The target is an RNA-binding protein from Hyphomicrobiales, possibly a single domain of it: MAVRQRLDKWLWFARVASSRSLAARLVAEGHVRLNARRVETPAKPVQPGDVLTIALERQVRVLKILAPGTHRGGFPEASLLFEDLTSRSQS

The starting binder is an antibody Fv: VH: EVQLVQSGAEVKKPGASVKVSCKASGYTFTDHEIHWVRQAPGQGLEWIGGIEPLYGDPYYRRKFQGRVTMTADTSTSTVYMELSSLRSEDTAVYYCARYVQIGGSLTGSTLYWGQGTLVTVSS VL: DVQVTQSPSSLSASVGDRVTITCRSSQSLYNSERPNALSWYLHKPGKAPQLLIYDGSNRQSGVPDRFSGSGSGTDFTLTISSLQPEDFATYYCLQDYGSDWTFGQGTKVEIK

Predicted starting complex, target first:
Amino acid sequence: MAVRQRLDKWLWFARVASSRSLAARLVAEGHVRLNARRVETPAKPVQPGDVLTIALERQVRVLKILAPGTHRGGFPEASLLFEDLTSRSQS
Amino acid sequence: EVQLVQSGAEVKKPGASVKVSCKASGYTFTDHEIHWVRQAPGQGLEWIGGIEPLYGDPYYRRKFQGRVTMTADTSTSTVYMELSSLRSEDTAVYYCARYVQIGGSLTGSTLYWGQGTLVTVSS
Amino acid sequence: DVQVTQSPSSLSASVGDRVTITCRSSQSLYNSERPNALSWYLHKPGKAPQLLIYDGSNRQSGVPDRFSGSGSGTDFTLTISSLQPEDFATYYCLQDYGSDWTFGQGTKVEIK
């Protein structure tokens, strides 16, 4: 039904992490919540509509998944993969 | 101490291939991408591509697509860059560099560099 | 296809001078997740390149505070507030916003 993708791979395609291994570590160390629940399995399937809360070193990001990635592109292509809910109140 | 040690200089004929190695130490090899940058004589720096070493996922600058292959061997902590169908304009010093996530940045920068490998393509 | 154009191609300056180098991008490098995907490097003959500035304005650890980066979007500047003898080098900007990463053409700084 919905297209599913590994959480760690999606984070890499979305340019949340600079490598697949760093994306996997971010998840494994408990820094990511999927629909408000902590996820520690880097291979956890995610799909469009899922909401991620990502605790980074200097910020917290809230991203709604819009699409799976297909390749590692530049930032313009990566930003099509999600809706950023973190900074919507600012203009 | 982070070190990237590259293979020695190569002399090749046009049409041949060259494979340059980059052995990493002092960090967890699979945590960081390795990128390749070259500088031809009298020219500026030019990015070739990079590889994510945990899964062996490369990505290449468009102009090199089809001529470059990057691979990673996690058992030896070594990345390879192979460039085929060599031309005289491929004569350059080739660098590998570790891409590092820095501070609050969601991506990083190339911080640690190898010593460079001179590849000379001449008839 | 993001291009960066760097200027000037070379300059000569005296020790203690303020030096500015500019880098212009063909499109905005701003992104809300990583503002200003542009870095500055120093390169001396026979040495590997050295990172000075990342994300437009952040000084890398161990880089002297006389080096600063400024600008946003399409226009970026590297400033050396008081040029030192060891600052003789070629300087490059790099964008990694696009799928292909591109360096500027370089600026050779010569010390009189």

The site combines basic residues (Arg20, Arg25, Arg61, Arg72), the aromatic rings of Trp12 and Phe75, and a serine-rich stretch from Ser18 to Ser21. Binder residues are marked HC (heavy chain) or LC (light chain) and numbered sequentially along each chain, while unmarked residues belong to the target. All structures and binding effects here, however reasonable they look, are computed rather than measured. Each variant is compared with the reference, the best design so far.

## Variant 1

HC Tyr55Phe, LC Asp96Lys and LC Tyr97Phe are applied to the starting design. HC Tyr55 hydrogen-bonds to Arg6 and Asp8 and rests against Arg20, while LC Asp96 grazes Arg15 and Phe75. LC Tyr97 lies against Phe75 and Pro76, bonding backbone to backbone with Phe75.

The set is predicted to be damaging, and no reliable binding geometry emerges. Possible causes are the unreplaced hydrogen bonds of HC Tyr55 and a new positive charge near Arg15.

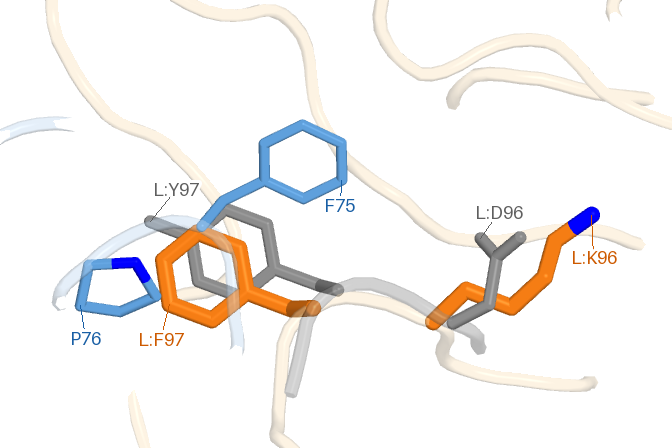
LC Tyr97Phe and LC Asp96Lys beside Phe75 and Pro76, with old side chains gray, new ones orange and target residues blue. Only one of the repeated predictions is pictured each time, with dashes for its possible hydrogen bonds; some don't hold up in repeat predictions, and the text doesn't count them.

## Variant 2

This variant combines HC Asp31Gln, HC Glu33Tyr and LC Trp101Tyr. HC Asp31 forms a salt bridge with Arg25, and HC Glu33 pairs with Arg72 and hydrogen-bonds to Trp12. LC Trp101 has no stable contact.

The predicted effect is damaging. The binder's placement is uncertain, but removing two acids that pair with arginines probably weakens charge complementarity.

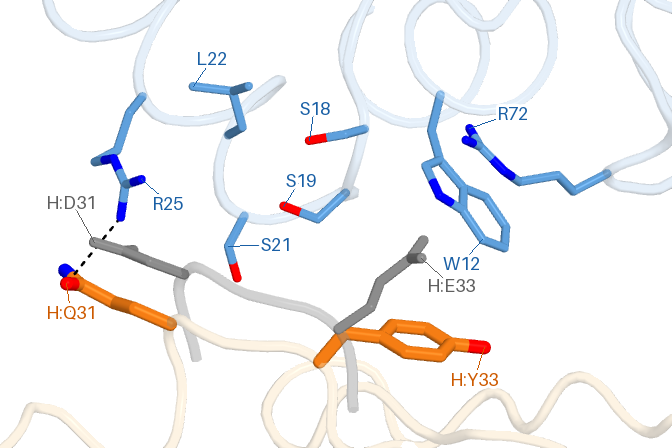
HC Asp31Gln and HC Glu33Tyr with Trp12, Arg25 and Arg72.

## Variant 3

HC His32Ser, at a residue that just reaches Ser21, accompanies HC Tyr55Phe and LC Tyr97Ile. The HC tyrosine bonds to Arg6 and Asp8, and the LC tyrosine covers Phe75 and Pro76.

Together they are predicted to be damaging, with no dependable model of the contacts. The missing HC hydroxyl may matter, and isoleucine may cover Phe75 less well than a flat ring.

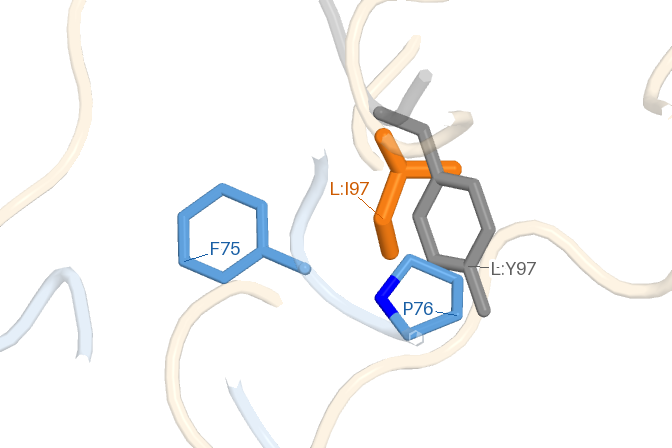
LC Tyr97Ile beside Phe75 and Pro76.

## Variant 4

HC Glu33His and HC Asp57Met replace the salt-bridge partners of Arg72 and Arg20, respectively. Both acids also touch Trp12.

This pair is predicted to be damaging. Its contacts are unresolved. Losing the Arg72 pairing is a plausible cost, though neither substitution is tested alone.

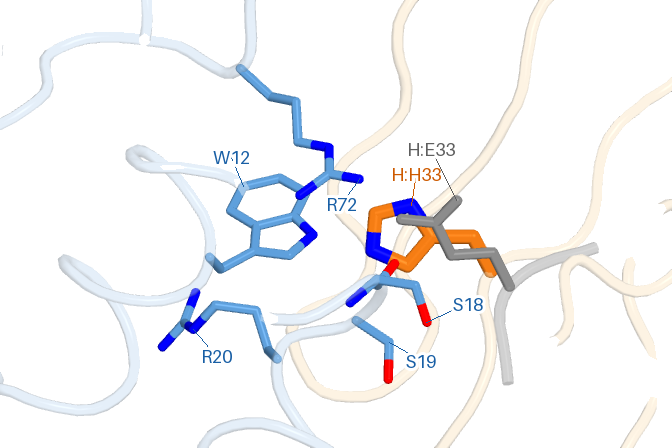
HC Glu33His overlaid on the reference pose, near Trp12, Arg20 and Arg72.

## Variant 5

The substitutions are HC Gly104Ala, LC Asp96Gly and LC Tyr97Leu. The glycine skims Arg58, the aspartate skims Arg15 and Phe75, and the tyrosine sits against Phe75 and Pro76.

The combination is predicted to be damaging and cannot be placed reliably. Loss of the aromatic ring may contribute, as may altered loop flexibility from the glycine changes.

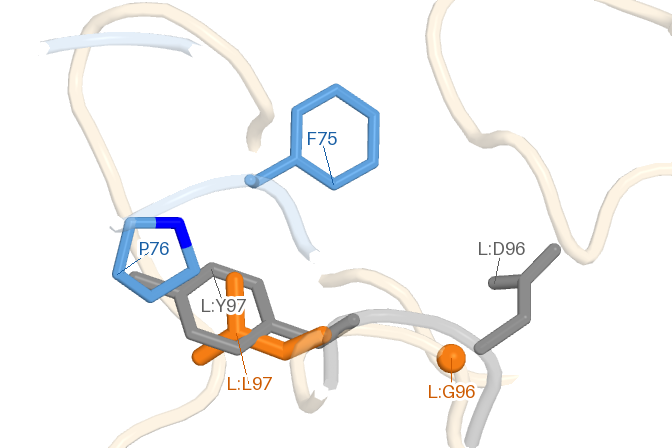
LC Tyr97Leu and LC Asp96Gly overlaid on the reference pose, with Phe75 and Pro76.

## Variant 6

HC Tyr55Glu and HC Tyr59Trp both lie in CDR-H2. HC Tyr55 contacts Arg6, Asp8 and Arg20, and HC Tyr59 leans on Trp12.

The pair is predicted to be strongly advantageous and becomes the reference. HC Glu55 forms salt bridges with Lys9 and Arg20, and HC Trp59 spans Trp12 and Arg72, although HC Leu54 leaves Ser21. The acid likely suits its basic neighbours, while the larger ring offers more packing surface. Their shares of the gain are unknown.

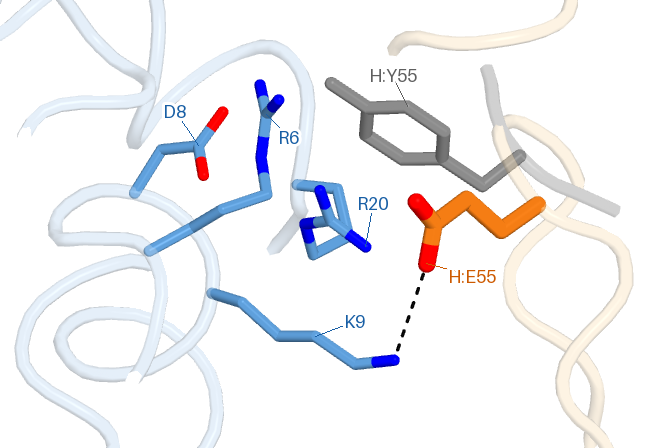
HC Tyr55Glu among Arg6, Asp8, Lys9 and Arg20.

## Variant 7

HC Leu54Glu, HC Trp59Tyr and LC Asn31Ser are made together. The leucine touches Arg20, the tryptophan Trp12 and Arg72, and the asparagine Phe75.

A damaging effect is predicted. HC Glu54 gains a hydrogen bond to Ser21, but HC Tyr59 keeps only Arg72 and LC Ser31 loses Phe75. Hydrogen bonds to Ser18, Gln59 and Gly74 also disappear elsewhere. Thinner packing on the target's aromatic rings may be part of the cost.

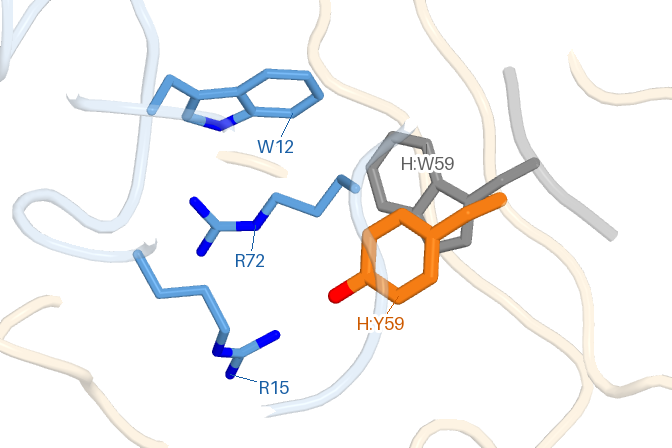
HC Trp59Tyr with Trp12, Arg15 and Arg72.

## Variant 8

Here HC Asp31Gln joins HC Asp57Arg and LC Ser99Lys. In the reference, the aspartates pair with Arg25 and Lys9, respectively, and the serine hydrogen-bonds to Glu77 and the Gly74 backbone.

This set is predicted to be severely damaging, and yields no trustworthy complex. Removing two acids while adding two bases probably creates repulsion at so basic a site.

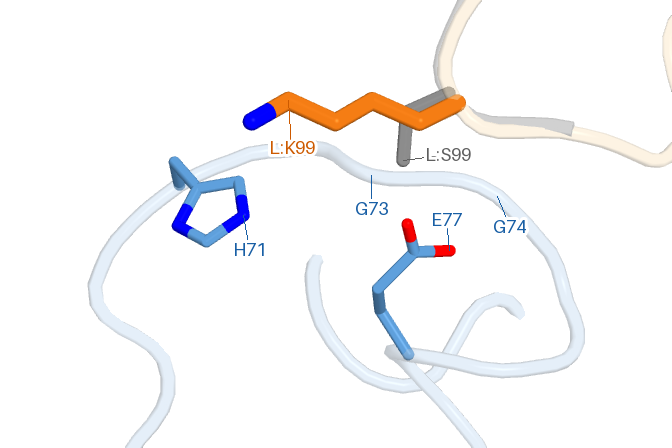
LC Ser99Lys near His71, Gly73, Gly74 and Glu77.

## Variant 9

HC Glu52Tyr replaces a residue lying against Trp12 and Arg20, and HC Gly104Tyr one that brushes Glu57.

The two are predicted to be strongly damaging. No clear binding mode remains, so crowding by the new rings and loss of charge near Arg20 are only possibilities.

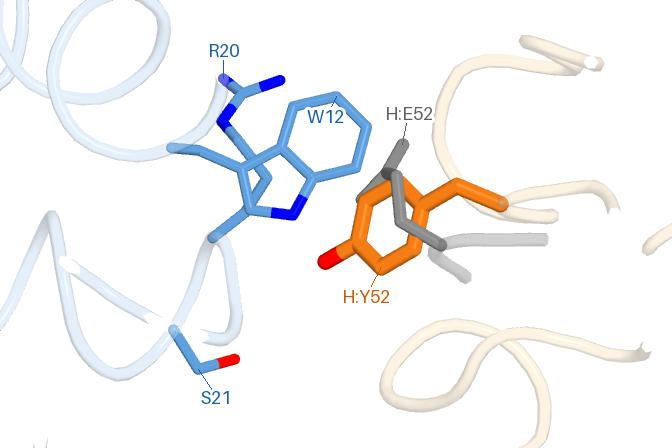
HC Glu52Tyr with Trp12, Arg20 and Ser21.

## Variant 10

The substitutions are HC Asp57Tyr, HC Gly108Ser and LC Asn31Val. The aspartate pairs with Lys9, the glycine has no lasting contact, and the asparagine touches Phe75.

The set is predicted to be advantageous, and all three carry forward. HC Tyr57 settles against Trp12 and Phe13, LC Val31 stays on Phe75, and HC Ser108 has no stable partner. Added aromatic packing plausibly outweighs the lost salt bridge and the hydrogen bonds lost elsewhere to Ser18 and Ser21, though its contribution is not isolated.

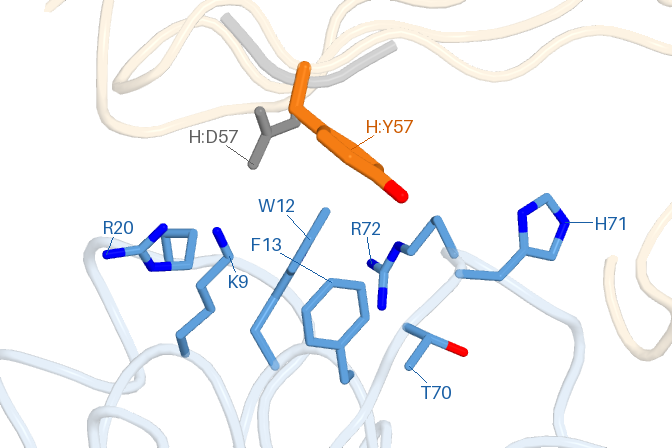
HC Asp57Tyr with Lys9, Trp12 and Phe13.

## Variant 11

HC Ser105Lys comes with two reversions, HC Ser108Gly and LC Val31Asn. Neither serine holds a target contact, while the valine touches Phe75.

These changes are predicted to be tolerated, with about the same standing as the reference, which stays. HC Lys105 finds no partner, the HC Gly108 backbone bonds to Ser18, and LC Asn31 still meets Phe75. The new bond and several contact shifts elsewhere bring no evident net gain.

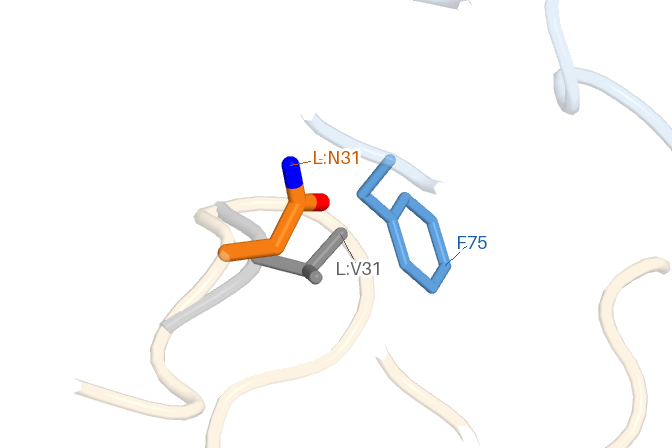
LC Val31Asn beside Phe75.

## Variant 12

HC Leu54Phe alters a residue resting on Arg20, and HC Tyr99Phe one that lightly touches Arg15 and Ser18.

The predicted effect is severely damaging. HC Phe54 only grazes Arg6 and Arg20, and HC Phe99 has no stable contact. HC Leu106 also leaves Leu22, and LC Ser99 loses its hydrogen bonds. Changes across both chains suggest a shifted fit, which either substitution could cause.

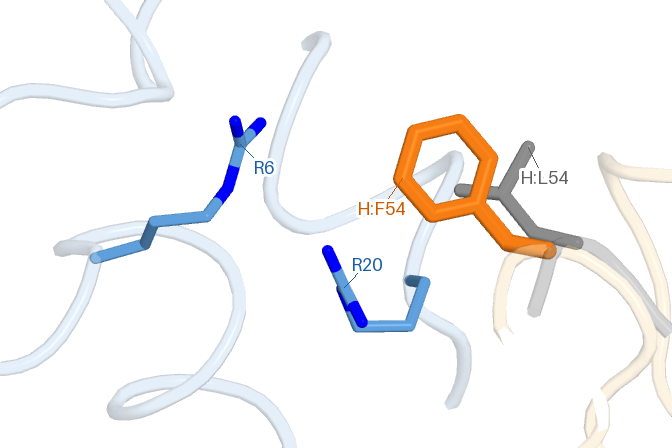
HC Leu54Phe near Arg6 and Arg20.

## Variant 13

HC Ser109Phe and LC Ser99Gln replace two hydrogen-bonding serines. The first bonds to Ser18, and the second bonds to Gly74 and Glu77 while touching Gly73.

The pair is predicted to be tolerated, leaving the reference unchanged. HC Phe109 has no steady partner, and LC Gln99 keeps only Gly73. These hydrogen bonds seem dispensable here, perhaps offset by HC Tyr99 moving against Ser18.

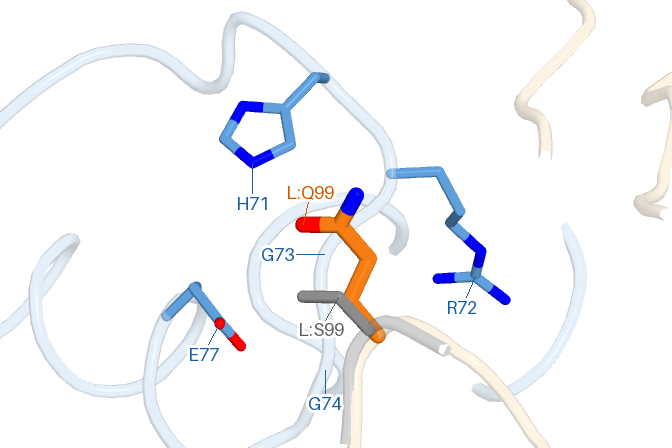
LC Ser99Gln with Gly73, Gly74 and Glu77.

## Variant 14

HC Tyr57Glu and HC Trp59Tyr change two rings that share Trp12 and also touch Phe13 and Arg72, respectively.

They are predicted to be damaging. HC Glu57 pairs with Lys9 and HC Tyr59 retains Arg72, but neither holds Trp12, and HC Leu106 loses a backbone bond to Ser18. A salt bridge apparently does not make up for the lost aromatic packing.

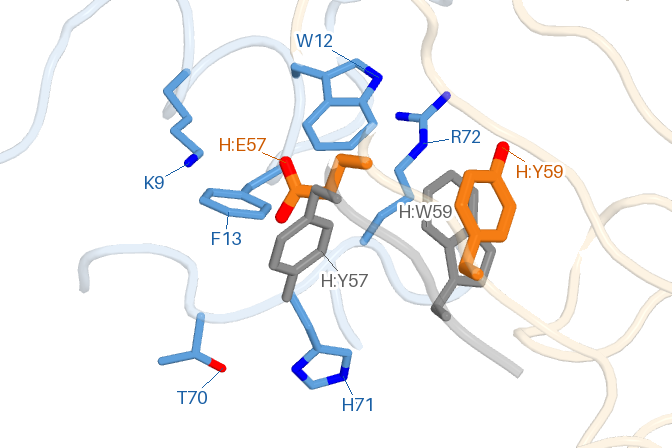
HC Tyr57Glu and HC Trp59Tyr around Lys9, Trp12, Phe13 and Arg72.

## Variant 15

HC Thr30Tyr is paired with LC Ser99Thr. The old threonine skims Ser21, and the serine contacts Gly73, Gly74 and Glu77.

The prediction is neutral, so the reference stands. HC Tyr30 remains marginal, and LC Thr99 reproduces the serine's contacts, presumably because it keeps a hydroxyl.

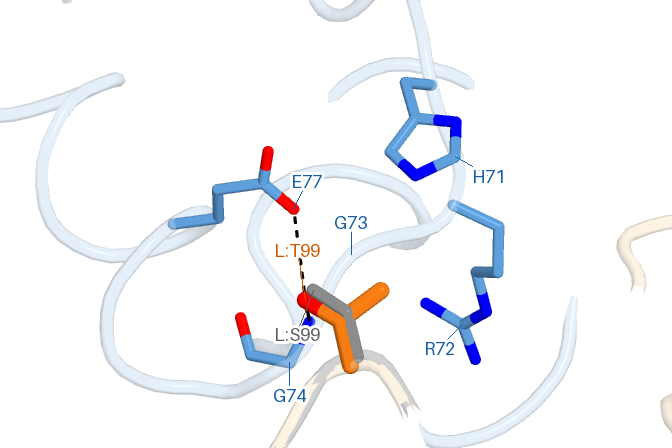
LC Ser99Thr with Gly73, Gly74 and Glu77.

## Variant 16

This variant carries HC Ser109Gly, LC Tyr97Asn and LC Ser99Val. The HC serine bonds to Ser18, the tyrosine covers Phe75 and Pro76, and the LC serine bonds to Gly74 and Glu77.

It is predicted to be strongly damaging, with no reliable structure of the complex. Since variant 13 tolerates losing both serines' bonds, the missing tyrosine ring is the leading suspect.

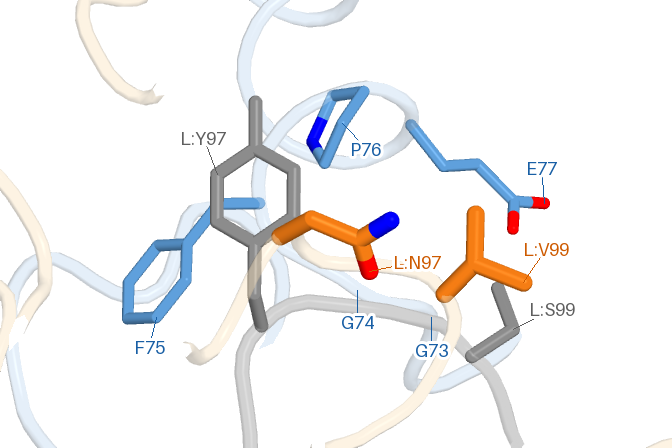
LC Ser99Val and LC Tyr97Asn along Gly73 to Glu77.

## Variant 17

HC Ser105Lys, HC Ser108Gly and LC Gln60Glu all replace residues without stable target contacts.

The set is predicted to be advantageous and becomes the reference. Of the new residues, only HC Gly108 touches the target, grazing Ser18. Elsewhere, HC Thr30 gains hydrogen bonds to Ser21, HC Asp31 shifts its packing from Ser21 to Leu22, and HC Leu106 leaves Leu22. The contacts do not clearly explain the gain. Variant 11 shares both HC substitutions, which points to a role for LC Glu60, the retained LC Val31, or both.

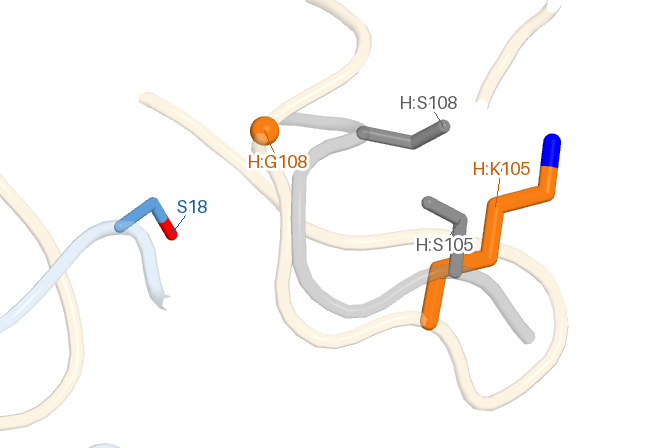
HC Ser108Gly and HC Ser105Lys with Ser18.

## The best design

Variant 17 is the overall best: VH: EVQLVQSGAEVKKPGASVKVSCKASGYTFTDHEIHWVRQAPGQGLEWIGGIEPLEGYPWYRRKFQGRVTMTADTSTSTVYMELSSLRSEDTAVYYCARYVQIGGKLTGSTLYWGQGTLVTVSS VL: DVQVTQSPSSLSASVGDRVTITCRSSQSLYVSERPNALSWYLHKPGKAPQLLIYDGSNRESGVPDRFSGSGSGTDFTLTISSLQPEDFATYYCLQDYGSDWTFGQGTKVEIK

It differs from the start by HC Tyr55Glu, HC Asp57Tyr, HC Tyr59Trp, HC Ser105Lys, LC Asn31Val and LC Gln60Glu. Together these are predicted to be strongly advantageous, and the interface is modelled with confidence.

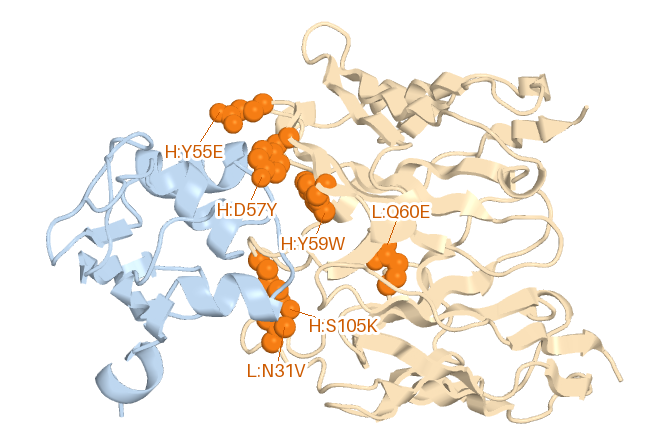
The final complex, with the target pale blue, the binder pale orange and side chains that differ from the start as orange spheres.

## What the target favors

The predictions favor acids facing the basic residues: HC Asp31 at Arg25, HC Glu33 at Arg72, HC Glu55 at Lys9 and Arg20, and LC Glu33 at Arg61. HC Glu52 and HC Leu54 add packing against Arg20. Around Trp12, large rings are favored, with HC Tyr57 also reaching Phe13 and HC Trp59 reaching Arg72. Phe75 is covered by the aromatic LC Tyr97 and the compact LC Val31. HC Thr30, HC Gln101 and the HC Leu106 backbone hydrogen-bond to the serine-rich stretch.

HC positions 30 and 109 and LC position 99 allow some variation. The predictions disfavor swapping interface acids for bases, shrinking the rings around Trp12, replacing LC Tyr97, and putting aromatic bulk at HC positions 52 or 54. All these preferences are inferred from substitutions made in combination.